# Reading a Nanobody Interface on a Helical Protein Surface

## The target surface and the loops that cover it

The target is a DUF7768 domain-containing protein from Eubacteriales, and the sequence shown may be only one domain of it. The binder, a nanobody, covers a face built almost entirely from two helical stretches. That face is mixed: small and greasy residues lie among acidic, basic and polar ones, so a binder needs both apolar side chains and well-placed polar ones. Structures and outcomes here are all computed, and no experiment has tested them.

Target sequence: MKRPWAYVCATNDTNSKTLRGYCRTIFQCGYVPVCPRLQDGQFIVLENPDERHAFNEILRDKLLRCTVLVVCGKHSDATTNAEVGLAKKYSKVLTTLDGVLQAAEKGEILTD

Starting binder sequence: EVQLVESGGGLVQAGGSLRLSCVASGIGASVKYMAWYRQPPGNERDWVATILGEKIKYADSVKGRFTVSRDNAKNTLYLQMNSLEPEDTATYYCWDLRNAIWGQGTLVTVSS

Here is the predicted structure of the unmutated complex.
């Protein structure tokens, strides 16, 4: 069975170590974790305005290609609120780490 | 925030037994979604067991010898290790799948 893509939604101040941890949990629960800040941010020069603009477009495109958005951590900021808004607008499965863990306990995958 | 502290490691002869503990503390601490890993000297961290609520899975190398249990009232996860072999020598870590955090580890040395 193909793993659904799950966008990792976390506050901007979430460091790379924590983002990797969220990705690992989501992967262990049966998803492909998508975290552009962790993955694509490694090779994009954000000081270049053209590359920063391209990064923002990549981030939005990857979010919209995911079927699931996972809100990670217990805090929100403007970025997480905007990403949750997009998930609602485009009818993505919106959940949390607790949600994916509860589903995994039952041997289930949260998908539309 | 949530913290994990492992204990119970030490020196034991082959064929012996040890019980490791992982105490979770802090607001919202829980041992419902956990894992045990180990890191042999000079090697990468290896998976030992995953706990998803009532569902427990073990690595083949420890199945039948290691048993996970927990005491929810004390927020404590246990690893009972029996029939220990020199190959079980490692630093043992607990991992909190929900909060994406590691403990500091406890050293187990199995002598022949």

Residues are numbered sequentially along each chain, so nanobody numbers may differ from standard antibody schemes.

On the target, one stretch runs from Thr18 to Cys29 and the other from Leu97 to Lys106, with Gly107 in the loop just after. In the starting model, the binder's Tyr33 in CDR1 and Leu52 in CDR2 sat over the second stretch, near target Leu101, Ala104 and Glu105. In CDR3, the binder's Trp95 and Ala100 lay against target Gly21, Leu97 reached Thr25 and Leu101, and Arg98 paired with Asp98. Framework Tyr37 hydrogen-bonded to target Arg24.

Each round changed the working design, meaning the best design so far, and was compared with it.

## CDR1 and CDR2 beside Glu105

Round 1 tried Y33G, and predicted binding was greatly reduced. Tyr33 had packed on the target's Leu101 and Glu105 and hydrogen-bonded to Glu105. Glycine has no side chain to do either, which probably explains the loss; the model gave no trustworthy placement for the variant. The working design stayed as it was.

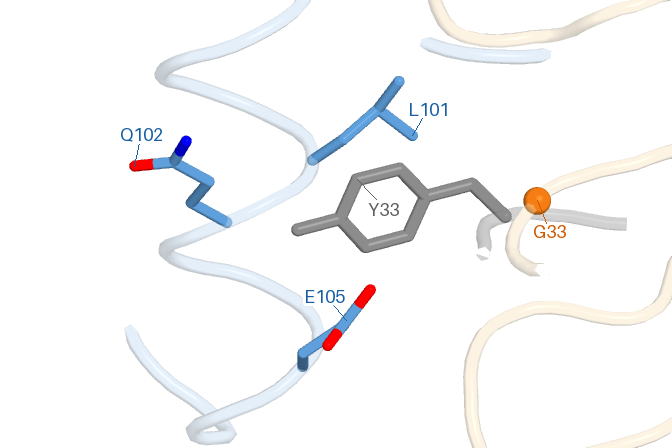
Close-up of Y33G, with the old side chain in gray, the new one in orange and the target's Leu101, Gln102 and Glu105 in blue. Throughout, dashed lines are the polar contacts of just the one model drawn; the discussion ignores those that don't recur across predictions.

Round 2 tried K55R in CDR2, and predicted binding was essentially unchanged. Lys55 had made only loose contact with target Ala104, Glu105 and Gly107. Arg55 packed on Glu105 and hydrogen-bonded to the backbone of Ala104, while the backbone hydrogen bond from the binder's Glu54 to Glu105 disappeared. Both side chains are positively charged, so the swap perhaps altered little that mattered. The mutation was not kept.

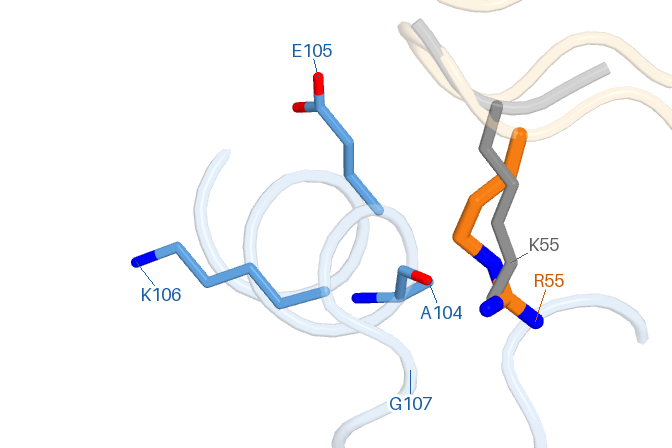
Close-up of K55R near the target's Ala104, Glu105, Lys106 and Gly107.

In round 3 the mutation was E54G, also in CDR2, and the calculation saw no real difference. The binder's Glu54 had contacted target Glu105 through its backbone, and Gly54 made the same backbone hydrogen bond. The lost side chain had apparently contributed little, although Tyr33 no longer packed on Glu105. Glu54 was retained in the working design.

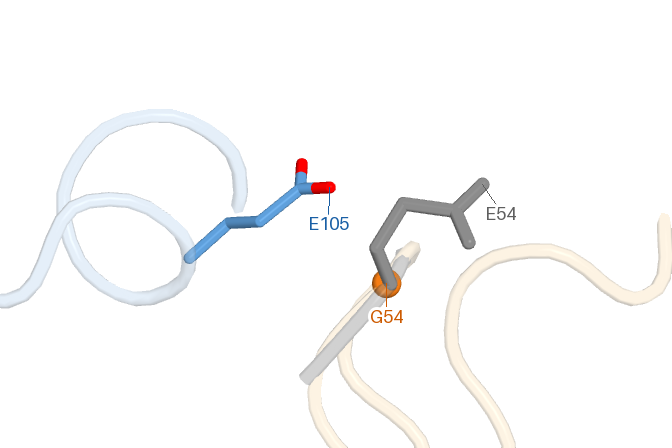
Close-up of E54G near the target's Glu105.

Round 4 brought L52Q, which was strongly disfavored by the calculation. Leu52 had packed on target Ala104, a small apolar residue. Glutamine is of similar size but polar, and was probably a poor match there. No reliable pose emerged to show where Gln52 would go, and Leu52 remained.

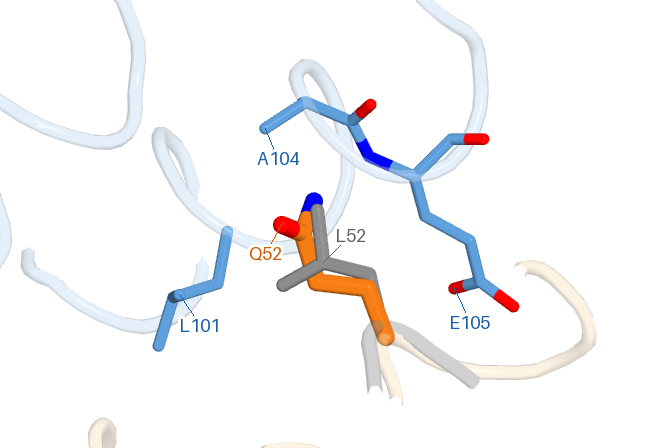
Close-up of L52Q, with the variant laid onto the earlier design's pose, near the target's Leu101, Ala104 and Glu105.

## CDR3 at Gly21 and the loops across from it

Round 5 moved to CDR3 with W95R, a much poorer predicted binder. Trp95 had packed on target Gly21, where the absence of a side chain leaves room for a broad ring. Arginine is long and charged and offers no such aromatic surface, a likely reason for the drop. The variant's own contacts could not be read with confidence, and Trp95 stayed.

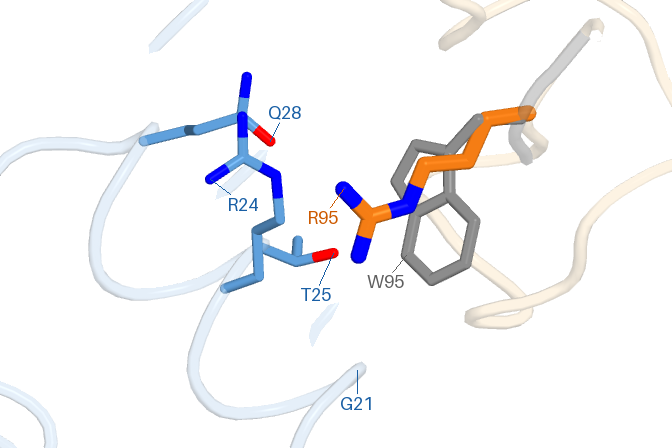
Close-up of W95R, with the variant laid onto the earlier design's pose, near the target's Gly21, Arg24, Thr25 and Gln28.

Round 6 returned to CDR2 with L52I, and predicted binding was about the same. Ile52 kept the packing on target Ala104 and added Glu105, and the binder's Thr50 gained a hydrogen bond to Gln28. Against that, Tyr33 stopped packing on Glu105 and the backbone hydrogen bond from Glu54 was lost. These gains and losses may have offset one another. Leu52 stayed in the working design.

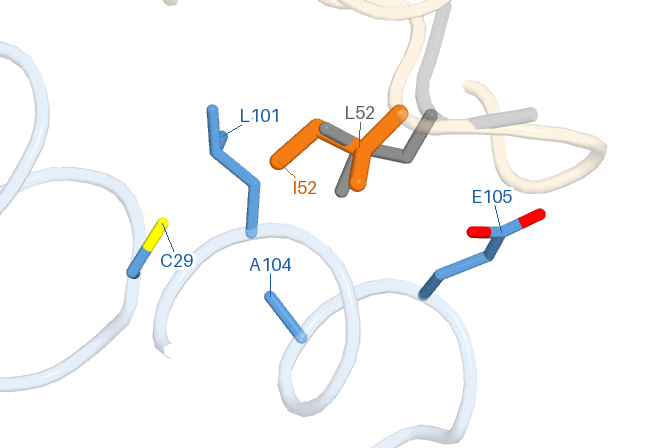
Close-up of L52I near the target's Cys29, Leu101, Ala104 and Glu105.

Round 7 tested Y33R, and predicted binding was greatly reduced. Arginine could in principle pair with the acidic Glu105 that Tyr33 had contacted. It lacks tyrosine's aromatic ring, however, and charge alone was evidently no substitute in the calculation. As with glycine at this position, the modelled placement was too uncertain to interpret. Tyr33 was kept.

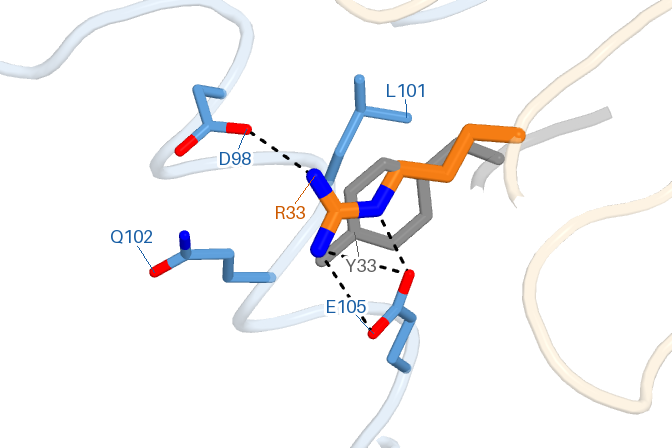
Close-up of Y33R near the target's Asp98, Leu101, Gln102 and Glu105.

Round 8 introduced T50P in CDR2, a poorer predicted binder. Thr50 had only a loose contact with target Gln28, so little direct contact was at stake. Proline's rigid ring restricts the backbone, and may have disturbed the loop, but without a dependable pose this remains a guess. The working design kept Thr50.

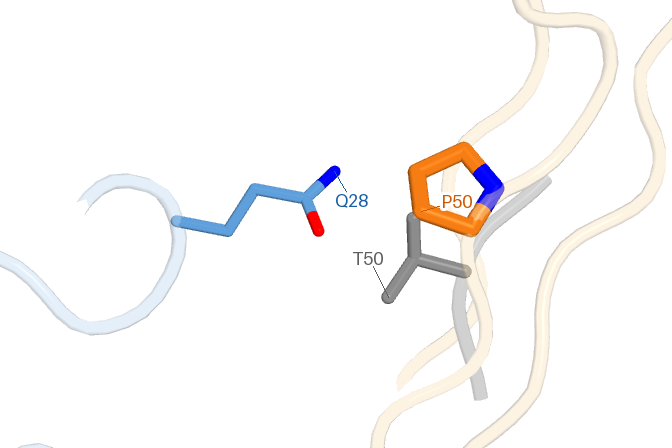
Close-up of T50P near the target's Gln28.

## CDR3 over Tyr22 and CDR1 over Leu101

Round 9 tried A100I in CDR3, and predicted binding was greatly improved. Ala100 had packed on target Gly21 and Tyr22, and Ile100 packed on the same two residues. Its larger apolar side chain probably filled more of the space there. Elsewhere, the binder's Thr50 now hydrogen-bonded to and packed on Gln28, and Leu97 packed on Thr25, while Leu52 lost its packing on Ala104 and Glu54 its backbone hydrogen bond. The mutation was adopted, so later rounds built on Ile100.

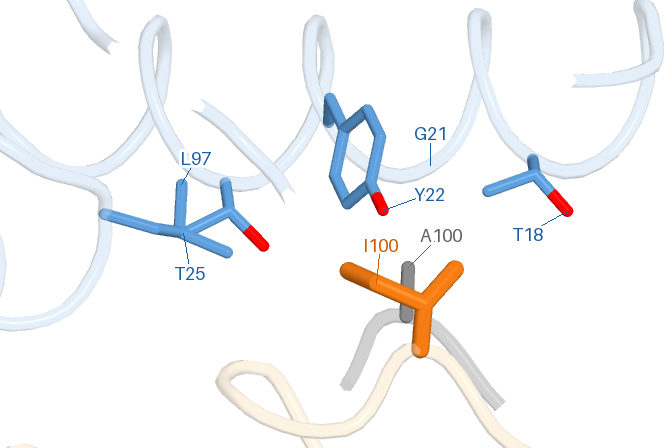
Close-up of A100I near the target's Thr18, Gly21, Tyr22, Thr25 and Leu97.

Round 10 took up CDR1 again with Y33N, and predicted binding was reduced. Asn33 still packed on target Leu101 and Glu105 and still hydrogen-bonded to Glu105, so the list of contacts does not explain the result. Asparagine is smaller and has no aromatic ring, and may simply have covered less surface. Tyr33 remained in the working design.

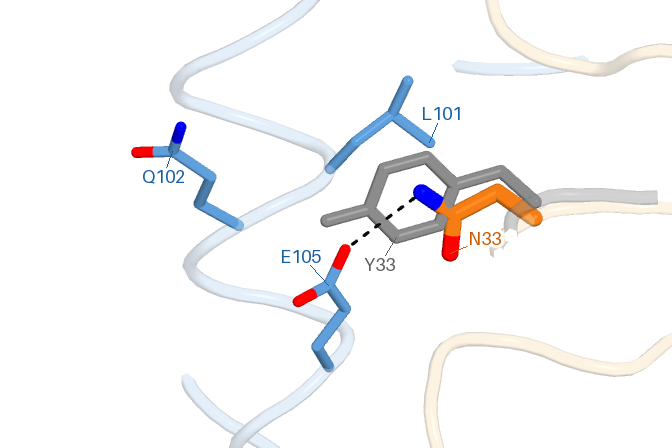
Close-up of Y33N near the target's Leu101, Gln102 and Glu105.

## CDR2 over Ala104 and its neighbors

Round 11 tried L52K, which the calculation strongly disfavored. In the working design with Ile100, Leu52 sat loosely near target Gln28, Leu101, Ala104 and Glu105. Lysine could have been drawn to Glu105, but its charge probably suited the apolar neighbors badly. The model found no convincing arrangement, and Leu52 stayed.

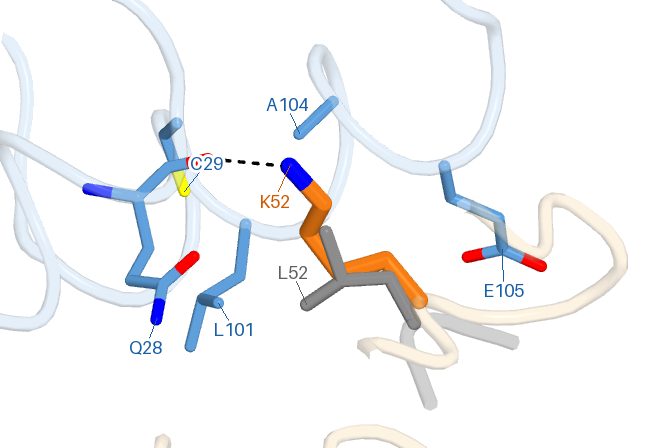
Close-up of L52K near the target's Gln28, Cys29, Leu101, Ala104 and Glu105.

Round 12 tested L52I again, now alongside Ile100, and this time predicted binding was improved. Where Leu52 had made only loose contacts, Ile52 packed on target Ala104 and Glu105. Its branched apolar side chain may have fitted this version of the interface better, though the contacts do not fully show why the earlier test was neutral. The binder's Lys32 also gained packing on Glu105, while Lys55 lost it. Ile52 joined Ile100 in the working design.

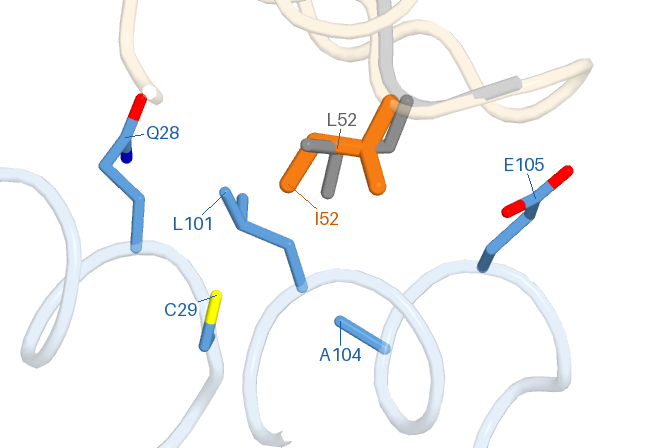
Close-up of L52I near the target's Gln28, Cys29, Leu101, Ala104 and Glu105.

Round 13 replaced the new residue with I52P, and predicted binding was greatly reduced. Pro52 made only loose contact with target Leu101, Ala104 and Glu105, where Ile52 had packed on the latter two. The compact, rigid ring probably could not fill the same space. Arg98 gained a salt bridge with Asp98, but Ile100 lost its packing on Thr18. Ile52 was retained.

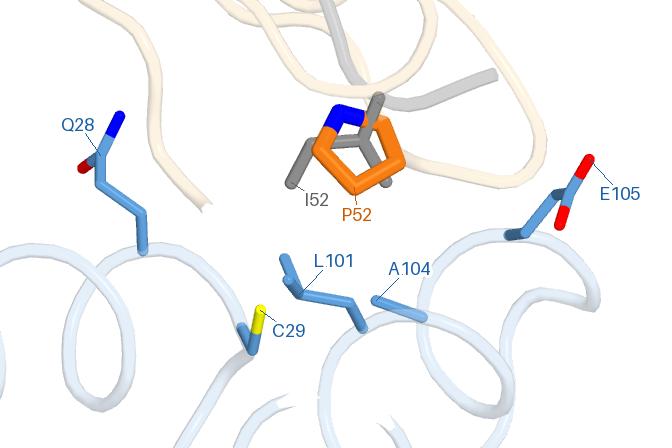
Close-up of I52P near the target's Gln28, Cys29, Leu101, Ala104 and Glu105.

Round 14 tried G53D, a poorer predicted binder. Gly53 had only a slight contact with target Glu105. Asp53 packed on that residue but brought a second negative charge close to it, and repulsion between the two is a plausible cause. The binder's Lys32 also lost its packing on Glu105, and Tyr37 exchanged its hydrogen bond to Arg24 for packing. Gly53 stayed.

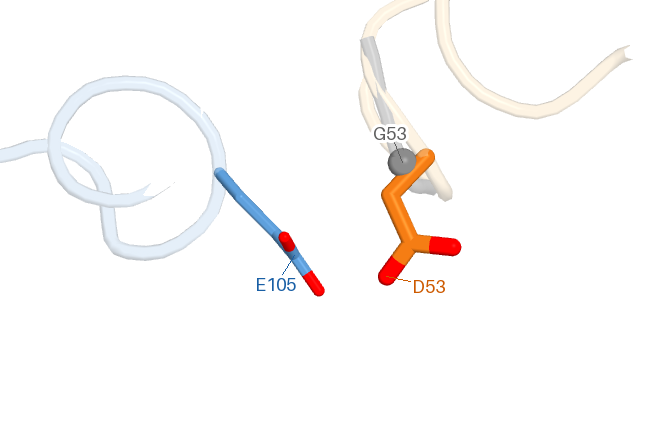
Close-up of G53D near the target's Glu105.

Round 15 tried T50S, and predicted binding was reduced. Ser50 kept the hydrogen bond to target Gln28 but not the packing that Thr50 had provided, which fits the loss of threonine's methyl group. Lys32 and Trp95 also lost packing, on Glu105 and Arg24 respectively, so the cause may not be purely local. Thr50 was kept.

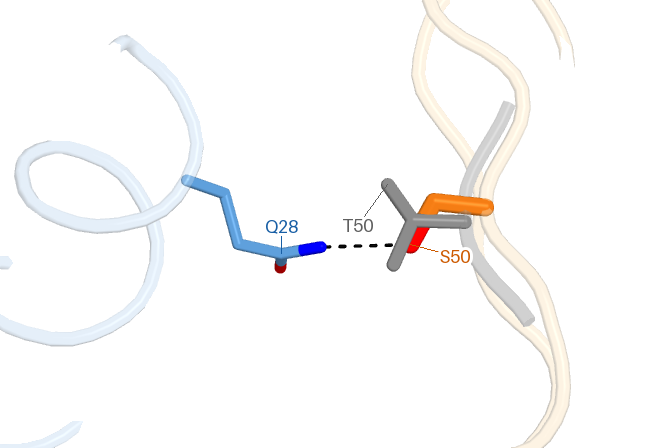
Close-up of T50S near the target's Gln28.

## CDR3 at Asp98 and CDR2 at Gln28

Round 16 tried R98F in CDR3, and the calculation disfavored it. Phe98 packed on target Asp98 and Leu101 just as Arg98 had. What it could not offer was a positive charge beside the acidic Asp98, a likely reason for the decline. The working design held on to Arg98.

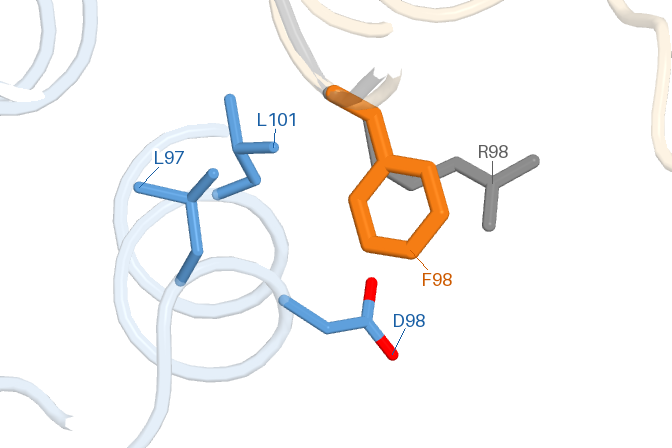
Close-up of R98F near the target's Leu97, Asp98 and Leu101.

Round 17 tried T50L, and predicted binding was reduced. Leu50 still packed on target Gln28 but lost the hydrogen bond, as expected for a side chain with no polar group. Thr50 had supplied both contacts, and it stayed in place.

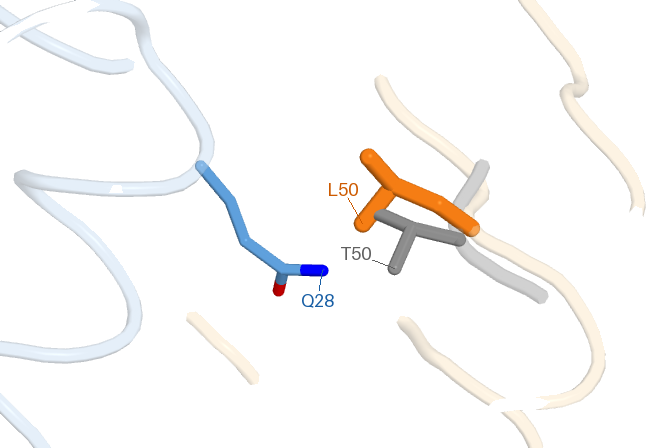
Close-up of T50L near the target's Gln28.

The best design overall therefore carried two mutations, A100I + L52I, and was a far better predicted binder than the starting design.

Final binder sequence: EVQLVESGGGLVQAGGSLRLSCVASGIGASVKYMAWYRQPPGNERDWVATIIGEKIKYADSVKGRFTVSRDNAKNTLYLQMNSLEPEDTATYYCWDLRNIIWGQGTLVTVSS

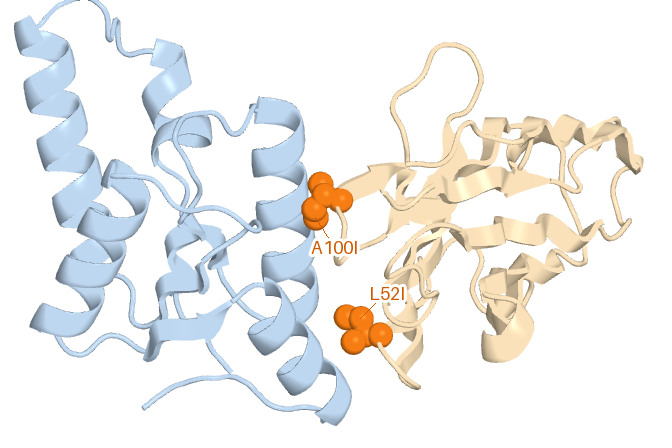
The whole final complex, with the target in pale blue, the binder in pale orange and the side chains that differ from the start as orange spheres.

## What this target wants from a binder

The predictions favor an apolar side chain at binder position 100, against target Gly21 and Tyr22. Isoleucine was much better there than alanine, though no other residue was tried. At position 52, over Ala104, they favor a flexible, branched apolar side chain. Glutamine, lysine and proline all fared badly, while isoleucine beat leucine only once Ile100 was present.

Position 33 calls for tyrosine, whose ring covers Leu101 while the side chain hydrogen-bonds to Glu105. Glycine, arginine and asparagine were all worse, even though asparagine kept the same listed contacts. Position 50 rewards a small side chain that can both pack on Gln28 and hydrogen-bond to it. Threonine did both; serine and leucine each kept only one, and proline was also disfavored.

Other lessons rest on single substitutions. The predictions favor tryptophan over arginine at position 95, beside Gly21, and arginine over phenylalanine at position 98, beside the acidic Asp98. They also advise against adding negative charge at position 53, close to Glu105. Positions 54 and 55 looked more tolerant, since one change at each made little difference.

The broader lesson is to match each side chain to its neighbors, and to retest a neutral mutation once the surrounding interface has changed.